# Recognizing a strand-and-loop surface on a DUF306 protein

A surface that mixes strands and loops poses two chemical problems at once. Its nonpolar side chains offer area to bury, while its polar groups need hydrogen-bond partners wherever water is displaced. Here a 66-residue minibinder meets such a site on a DUF306 domain-containing protein from Terasakiella. All structures and effects below come from a structural model and, though plausible, remain untested predictions.

Target sequence: MKFRFSFLVGACFTLIACDGPTAAENQTVNPWVKAAQNGVEFRGIGNEPPWIVELSAGKMVLLTGYDKNRTEQPYVVNGLSYYTQDYTITKGLGPCHDSMSGEEFKFSVTIQSEHETLKGCGRDLR

Starting binder: QLSREELRRRAGKPSNPAGRKELKRLVREVKKKGTQSKEGRELFKKYSFTAIQRAFDEVEEEEAQQ

In silico complex, binder last:
């Protein structure tokens, strides 16, 4: 009885599944790969509420309100901070663990505006 | 009336010492308070992104030399 059922449920099959989890994601367009292909240089995400920020050369795109609000603004950069007319985006050194997936990212991300402060994780794509 | 070359030269920074001092003051306040501050609204209203970027670079260089 010693862990045979647990091993059968977990260890061997999960190791094989872990060897192949990227195959399931490869069947759908990976949003991080798609962003890089579109010229995005940094992508950050957060949860509760969900948001996505993408920084391209001189341009910020911010998705909020479950992707119903798309804001696009030019930015200036200073170190790890990016300033638009409405937002301050600050990359903090990580590691940062995404609160939903547990995935490790190199940077924490804070986005400050008049109406809210958003927090999450991100990584360079270029 | 200013020449096209002079206008290009000024696009990166203010044309007089008092204006440069004020631009850098706004940049320093934005570094502390963020874009949503009074100084952030004034900065992005009054100056081009090119002028703002150069002012950020100058302030960073000055702080590194202090």
């Amino acid at each position: 009885m010693k862990f045979r059922f647990s091993f059968l449920v977990g260890a061997c099959f999960t190791l094989i599944a872990c060897d192949g989890p990227t195959a399931a994601e490869n069947q759908t367009v990976n949003p991080w790969v798609k962003a890089a292909q579109n010229g995005v240089e940094f992508r950050g995400i957060g949860n509760e509420p969900p948001w996505i920020v993408e920084l391209s050369a001189g341009k910020m795109v911010l998705l909020t309100g479950y992707d119903k609000n798309r804001t696009e603004q030019p930015y200036v950069v200073n170190g790890l901070s990016y300033y638009t007319q409405d937002y301050t985006i600050t990359k903090g050194l990580g590691p940062c663990h995404d609160s939903m997936s547990g995935e490790e990212f190199k940077f924490s991300v804070t986005i400050q505006s008049e109406h809210e402060t958003l927090k999450g994780c991100g990584r360079d794509l270029r | 009336q200013l020449s096209r070359e002079e206008l290009r030269r000024r696009a990166g920074k203010p044309s007089n010492p008092a204006g440069r001092k004020e631009l850098k003051r706004l940049v320093r306040e934005v570094k502390k308070k963020g874009t949503q501050s009074k100084e952030g609204r004034e900065l992005f209203k009054k100056y081009s992104f090119t002028a703002i970027q150069r002012a950020f670079d100058e302030v960073e260089e000055e702080e590194a030399q202090q």

The target presents P74, V76, V77, N78, Y83, T88 and S113 on strands, and Y75, T84, Q85, D86, Y87 and E114 in loops. Each trial makes substitutions in the binder and is compared with the parent sequence, the best design up to that point.

## 1. Positions 31 and 60

With K to R at position 31 and E to M at position 60, the binder is predicted to bind worse. Both original residues, on helices 2 and 4 respectively, only graze target N78. R31 gains a hydrogen bond to it, while M60 stays peripheral. These contacts do not explain the decline.

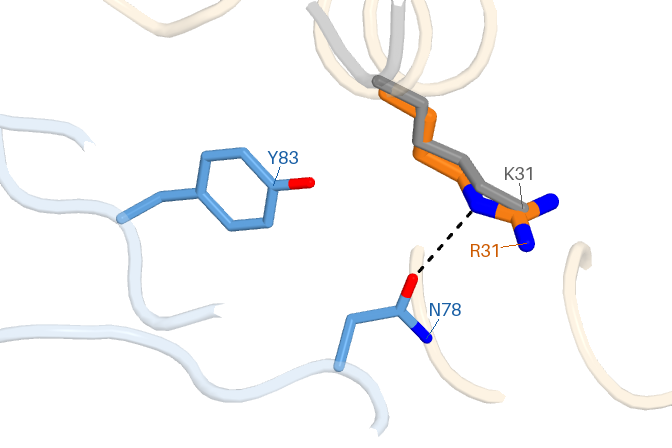
K to R at position 31 beside target N78 and Y83, with the old side chain gray, the new one orange and target residues blue. Here and below, any dashes link polar atoms that lie close in one sampled model; the discussion ignores those that don't recur across predictions.

## 2. Positions 35 and 36

T to P at position 35 with Q to N at position 36 is predicted to bind far worse, and the model finds no reliable placement. In the parent's loop, T35 hydrogen-bonds to target T88 and the backbone of T84 and Y87, while Q36 rests against S113 and E114. Proline has neither a hydroxyl nor a backbone NH, so it probably cannot sustain that network.

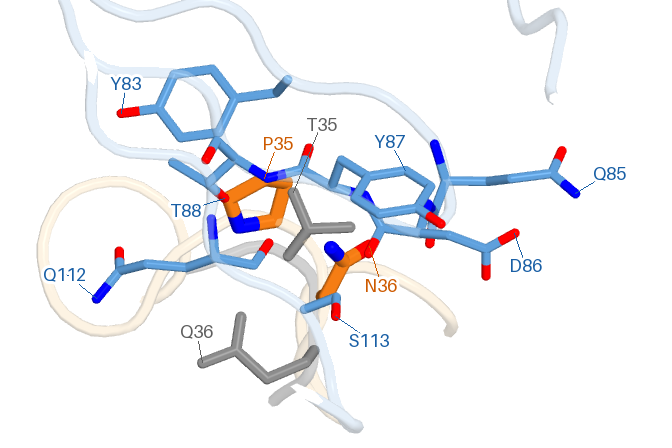
T to P at position 35 and Q to N at position 36, overlaid on the earlier pose near target Y87, T88 and S113.

## 3. Positions 44 and 60

Substituting F to H at position 44 and E to R at position 60 gives far worse predicted binding and an uncertain pose. The parent's F44, on helix 3, covers target Y83, T84 and Q85. Histidine's smaller, polar ring may cover them poorly, though the charge reversal at 60 could also contribute.

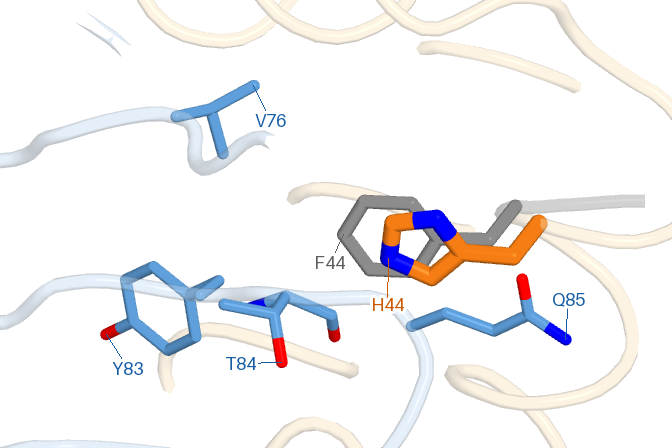
F to H at position 44 near target Y83, T84 and Q85.

## 4. Positions 35 and 56

The variant with T to P at position 35 and F to I at position 56 is predicted to bind far worse. P35 touches target Y83 and T88 but makes none of threonine's hydrogen bonds. On helix 4, I56 keeps V76 and N78 but loses the phenyl ring's contact with Y83. New contacts from binder K31 to N78 and F44 to V76 apparently cannot compensate.

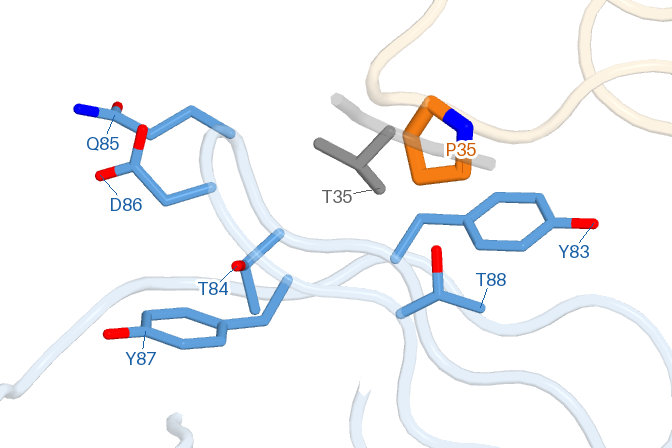
T to P at position 35 beside target Y83 through T88.

## 5. Positions 31 and 53

Far worse binding is predicted for K to L at position 31 with Q to Y at position 53. L31 settles against target N78 and Y83. On helix 4, Y53 still meets V76 but lacks glutamine's hydrogen bond to the V77 backbone. Binder Q36, F44 and I52 also lose contact with E114, Y83 and V76 respectively, suggesting a poorer fit across the interface.

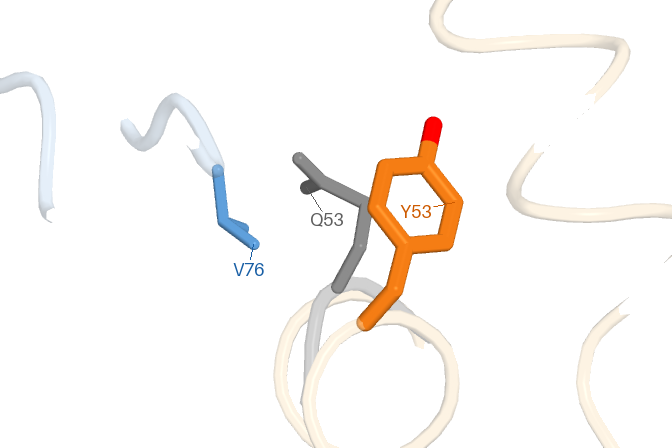
Q to Y at position 53 near target V76, with the old binder overlaid on the new pose.

## 6. Positions 44 and 53

F to H at position 44 with Q to V at position 53 is predicted to bind far worse, leaving no dependable pose. Valine's side chain cannot hydrogen-bond to target V77, and histidine makes the cover over Y83 more polar. Either change could be responsible.

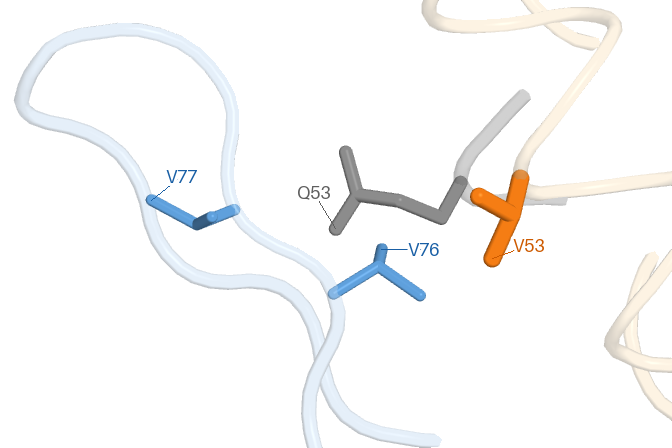
Q to V at position 53, overlaid on the earlier pose near target V76 and V77.

## 7. Positions 52 and 60

After I to W at position 52 and E to A at position 60, the binder is predicted to bind far worse and cannot be placed with confidence. The parent's I52, on helix 4, lies against target V76. Since E60 contributes little contact, crowding by the bulky indole is the likelier cause.

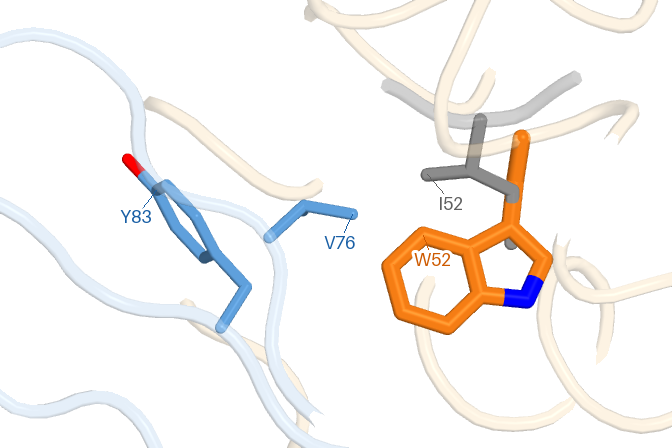
I to W at position 52 near target V76 and Y83.

## 8. Positions 36 and 44

Combining Q to Y at position 36 with F to W at position 44 gives far worse predicted binding. Y36 still meets target S113 and E114, W44 still covers Y83 through Q85, and binder E60 gains a hydrogen bond to N78. The contacts leave the loss unexplained, although the larger rings may fit awkwardly.

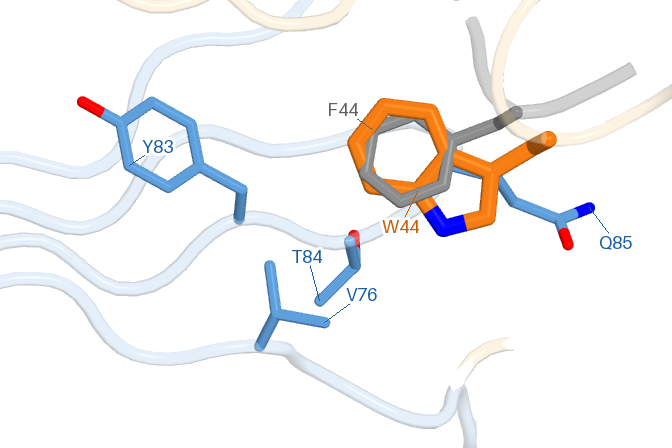
F to W at position 44 near target V76, Y83, T84 and Q85.

## 9. Positions 35 and 44

T to V at position 35 with F to W at position 44 is predicted to bind worse. Valine, similar in shape to threonine, keeps contact with target Q85 through Y87 and adds Y83, but the hydrogen bonds disappear. W44 additionally reaches V76. Extra nonpolar contact seems a poor exchange for the polar network.

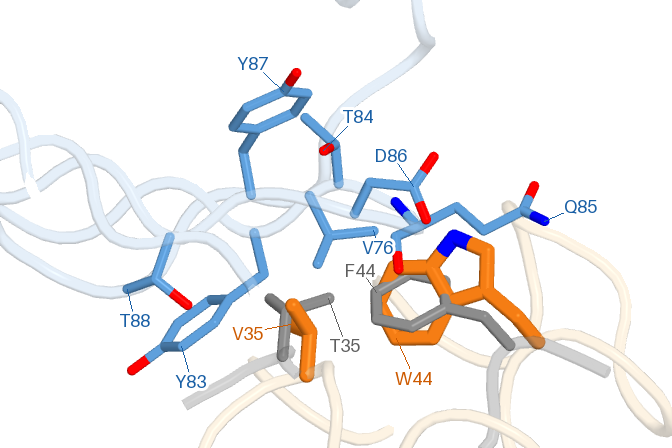
T to V at position 35 and F to W at position 44 near target V76 and Y83 through T88.

## 10. Positions 31 and 34

With K to H at position 31 and G to D at position 34, predicted binding is far worse. H31 hydrogen-bonds to target N78, while D34 has no lasting contact where glycine brushed T88. The binder shifts: its R41 engages D86 through T88, but T35 loses its hold on T84 through D86. The loop may need glycine's conformational freedom.

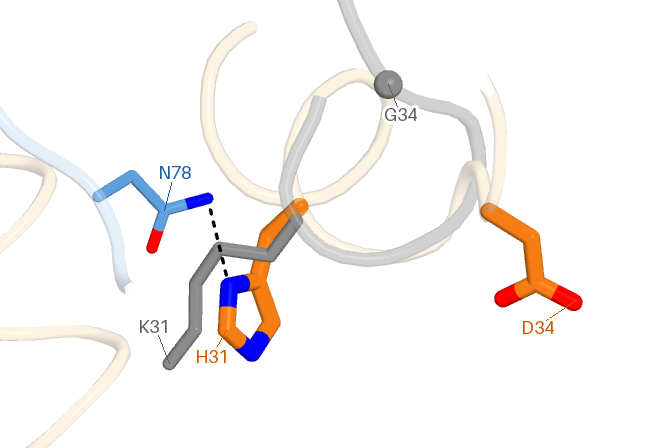
K to H at position 31 and G to D at position 34 near target N78, with the old binder overlaid on the new pose.

## 11. Positions 31 and 53

The pairing of K to F at position 31 and Q to L at position 53 is predicted to bind far worse. F31 leans on target N78 and Y83, and L53 retains V76, but the V77 hydrogen bond vanishes, as does the contact between binder Q36 and target E114. As in trial 5, hydrophobic contact appears not to replace glutamine's amide.

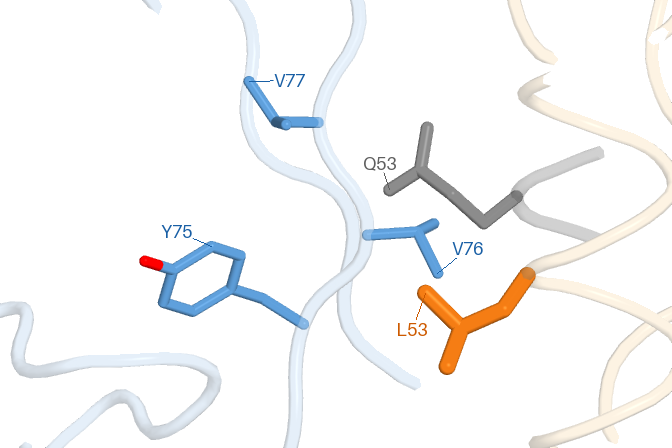
Q to L at position 53 near target Y75, V76 and V77.

## 12. Positions 49 and 60

Worse binding is predicted for F to A at position 49 with E to D at position 60. On helix 4, F49 spans target P74, Y75 and V76, whereas alanine scarcely reaches the patch. D60 gains a hydrogen bond to N78, probably too little to offset the lost burial.

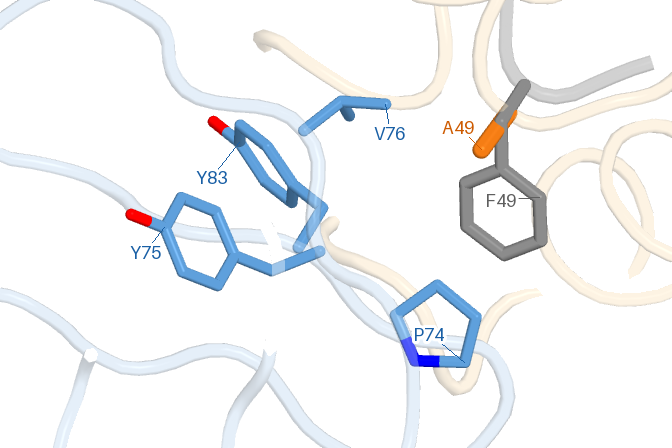
F to A at position 49 near target P74, Y75 and V76.

## 13. Positions 44 and 53

F to E at position 44 with Q to E at position 53 is predicted to bind far worse, with no trustworthy pose. Both bring negative charge to the interface, where shedding water would be costly. Glutamate also lacks the ring that covers target Y83 and the amide that could donate a hydrogen bond to V77.

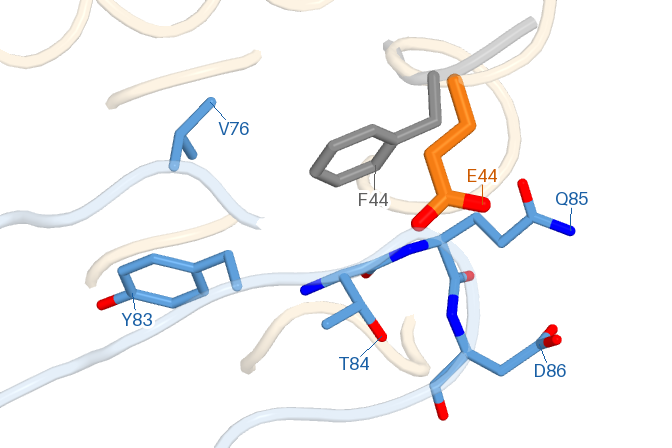
F to E at position 44, overlaid on the earlier pose near target Y83 through D86.

## 14. Positions 35 and 36

For T to P at position 35 with Q to E at position 36, the prediction is far worse binding and an unresolved placement. Proline again removes threonine's hydrogen-bonding groups, and E36 may be repelled by target E114.

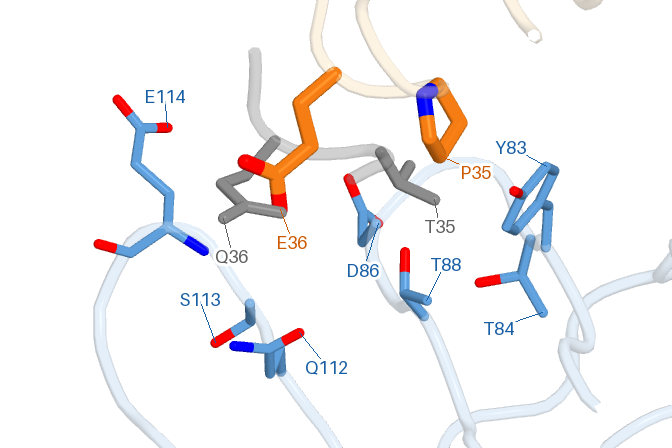
T to P at position 35 and Q to E at position 36 near target D86, T88, S113 and E114.

## 15. Positions 35 and 49

A binder carrying T to Y at position 35 and F to L at position 49 is predicted to bind far worse, and its pose is doubtful. Tyrosine's hydroxyl probably lies too far out to serve target T84, Y87 and T88. Leucine also offers less surface to P74 through V76.

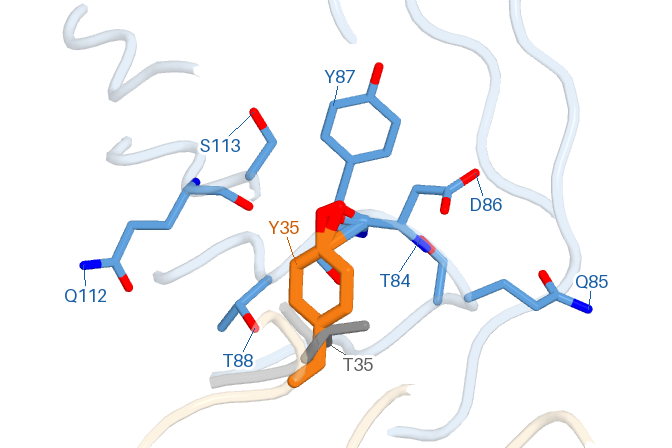
T to Y at position 35 near target T84 through T88.

## 16. Positions 30 and 56

V to A at position 30 with F to N at position 56 yields far worse predicted binding and no credible arrangement. In the parent, V30 on helix 2 and F56 both touch target Y83. Shrinking one and making the other polar plausibly dismantles their shared hydrophobic contact.

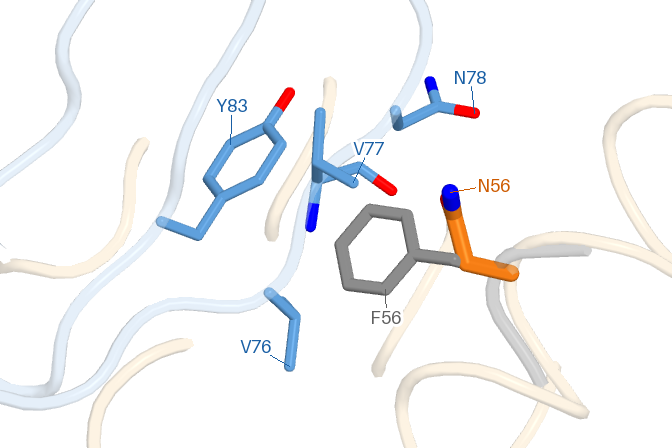
F to N at position 56, overlaid on the earlier pose near target V76, N78 and Y83.

## 17. Positions 36 and 60

With Q to T at position 36 and E to A at position 60, the binder is predicted to bind better. T36 keeps target S113 and E114, and A60 remains marginal to N78, so the contacts do not explain the gain. Threonine may steady the loop, or alanine the helix. Both substitutions enter the parent sequence.

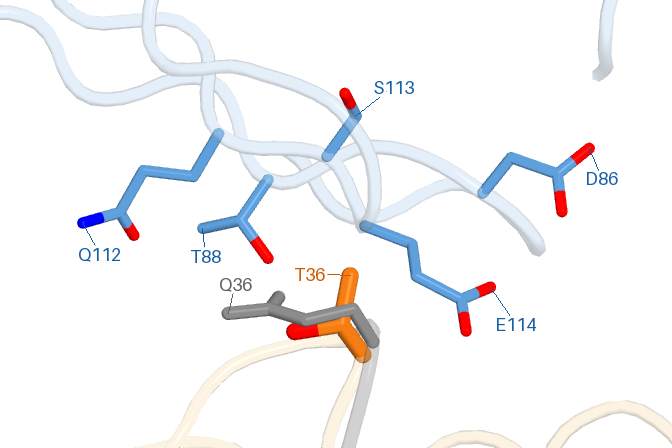
Q to T at position 36 near target S113 and E114.

## 18. Positions 30 and 49

V to A at position 30 with F to W at position 49 is predicted to bind far worse than the new parent, without a settled pose. Alanine may withdraw support from target Y83, and tryptophan may be too broad for the space beside P74 through V76. Their effects cannot be separated.

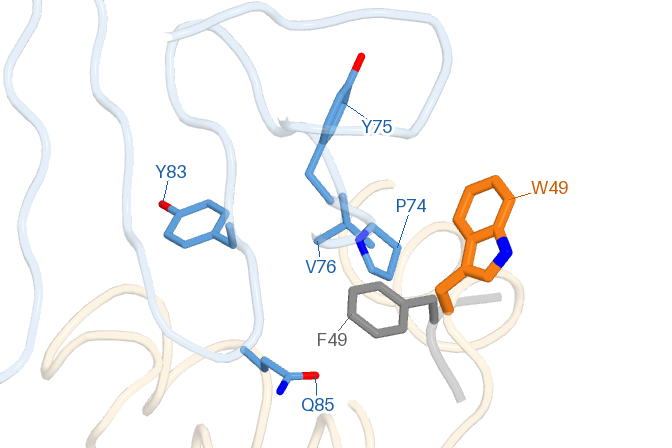
F to W at position 49 near target P74, Y75 and V76.

## 19. Positions 31 and 49

Better binding is predicted for K to A at position 31 with F to Y at position 49. A31, like lysine, only skims target N78 and Y83. Y49 preserves the ring's contacts with P74 through V76 and adds a hydrogen bond to the Q85 backbone. That bond is a plausible source of the gain, though alanine may share the credit. Both substitutions are kept.

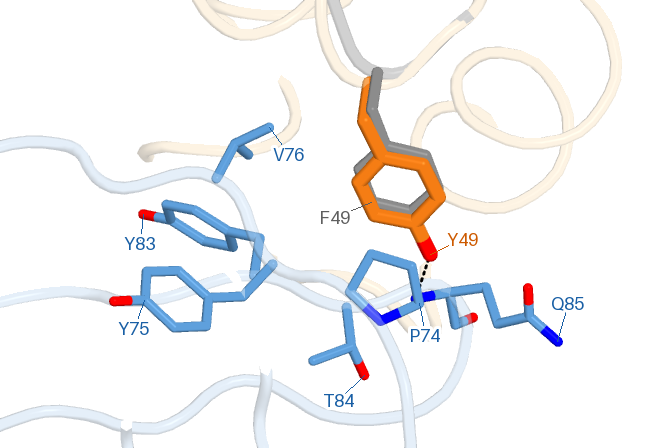
F to Y at position 49 near target P74, Y75, V76 and Q85.

## The resulting binder

The best design comes from trial 19 and differs from the start by A31, T36, Y49 and A60. It is predicted to bind far better than the starting binder, with a confidently modelled interface that also includes a salt bridge between binder R41 and target E114.

Final binder: QLSREELRRRAGKPSNPAGRKELKRLVREVAKKGTTSKEGRELFKKYSYTAIQRAFDEVAEEEAQQ

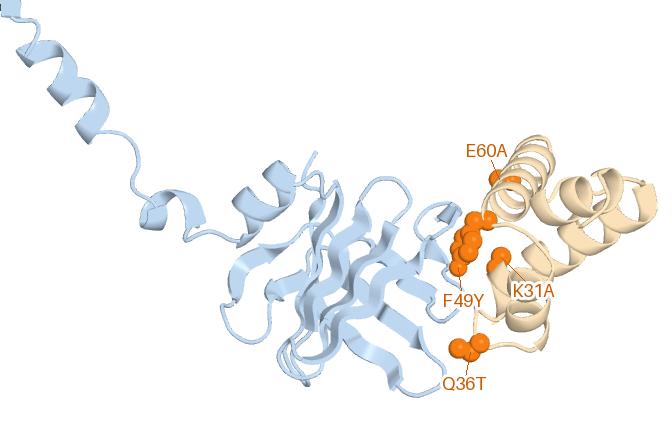
The final complex, with the target pale blue, the binder pale orange and the side chains that differ from the start as orange spheres.

## What this target wants

The predictions favor a closely sized hydrophobic cover over target V76 and Y83, supplied by binder V30, F44, I52 and F56. Around it, they favor precisely placed polar groups: T35 for target T84, Y87 and T88, Q53 for the V77 backbone, and Y49, which both covers P74 through V76 and hydrogen-bonds to Q85. At the margins, the preferred combination is flexible G34, compact T36, R41 opposite target E114, and alanine at 31 and 60.

Because every trial pairs substitutions, these individual preferences are inferences. With that caution, the predictions argue against replacing T35 or Q53, introducing tryptophan at 44, 49 or 52, and placing polar or charged side chains in the hydrophobic cover. They also give little reason to pursue target N78, since every variant that gains a hydrogen bond there is predicted to bind worse.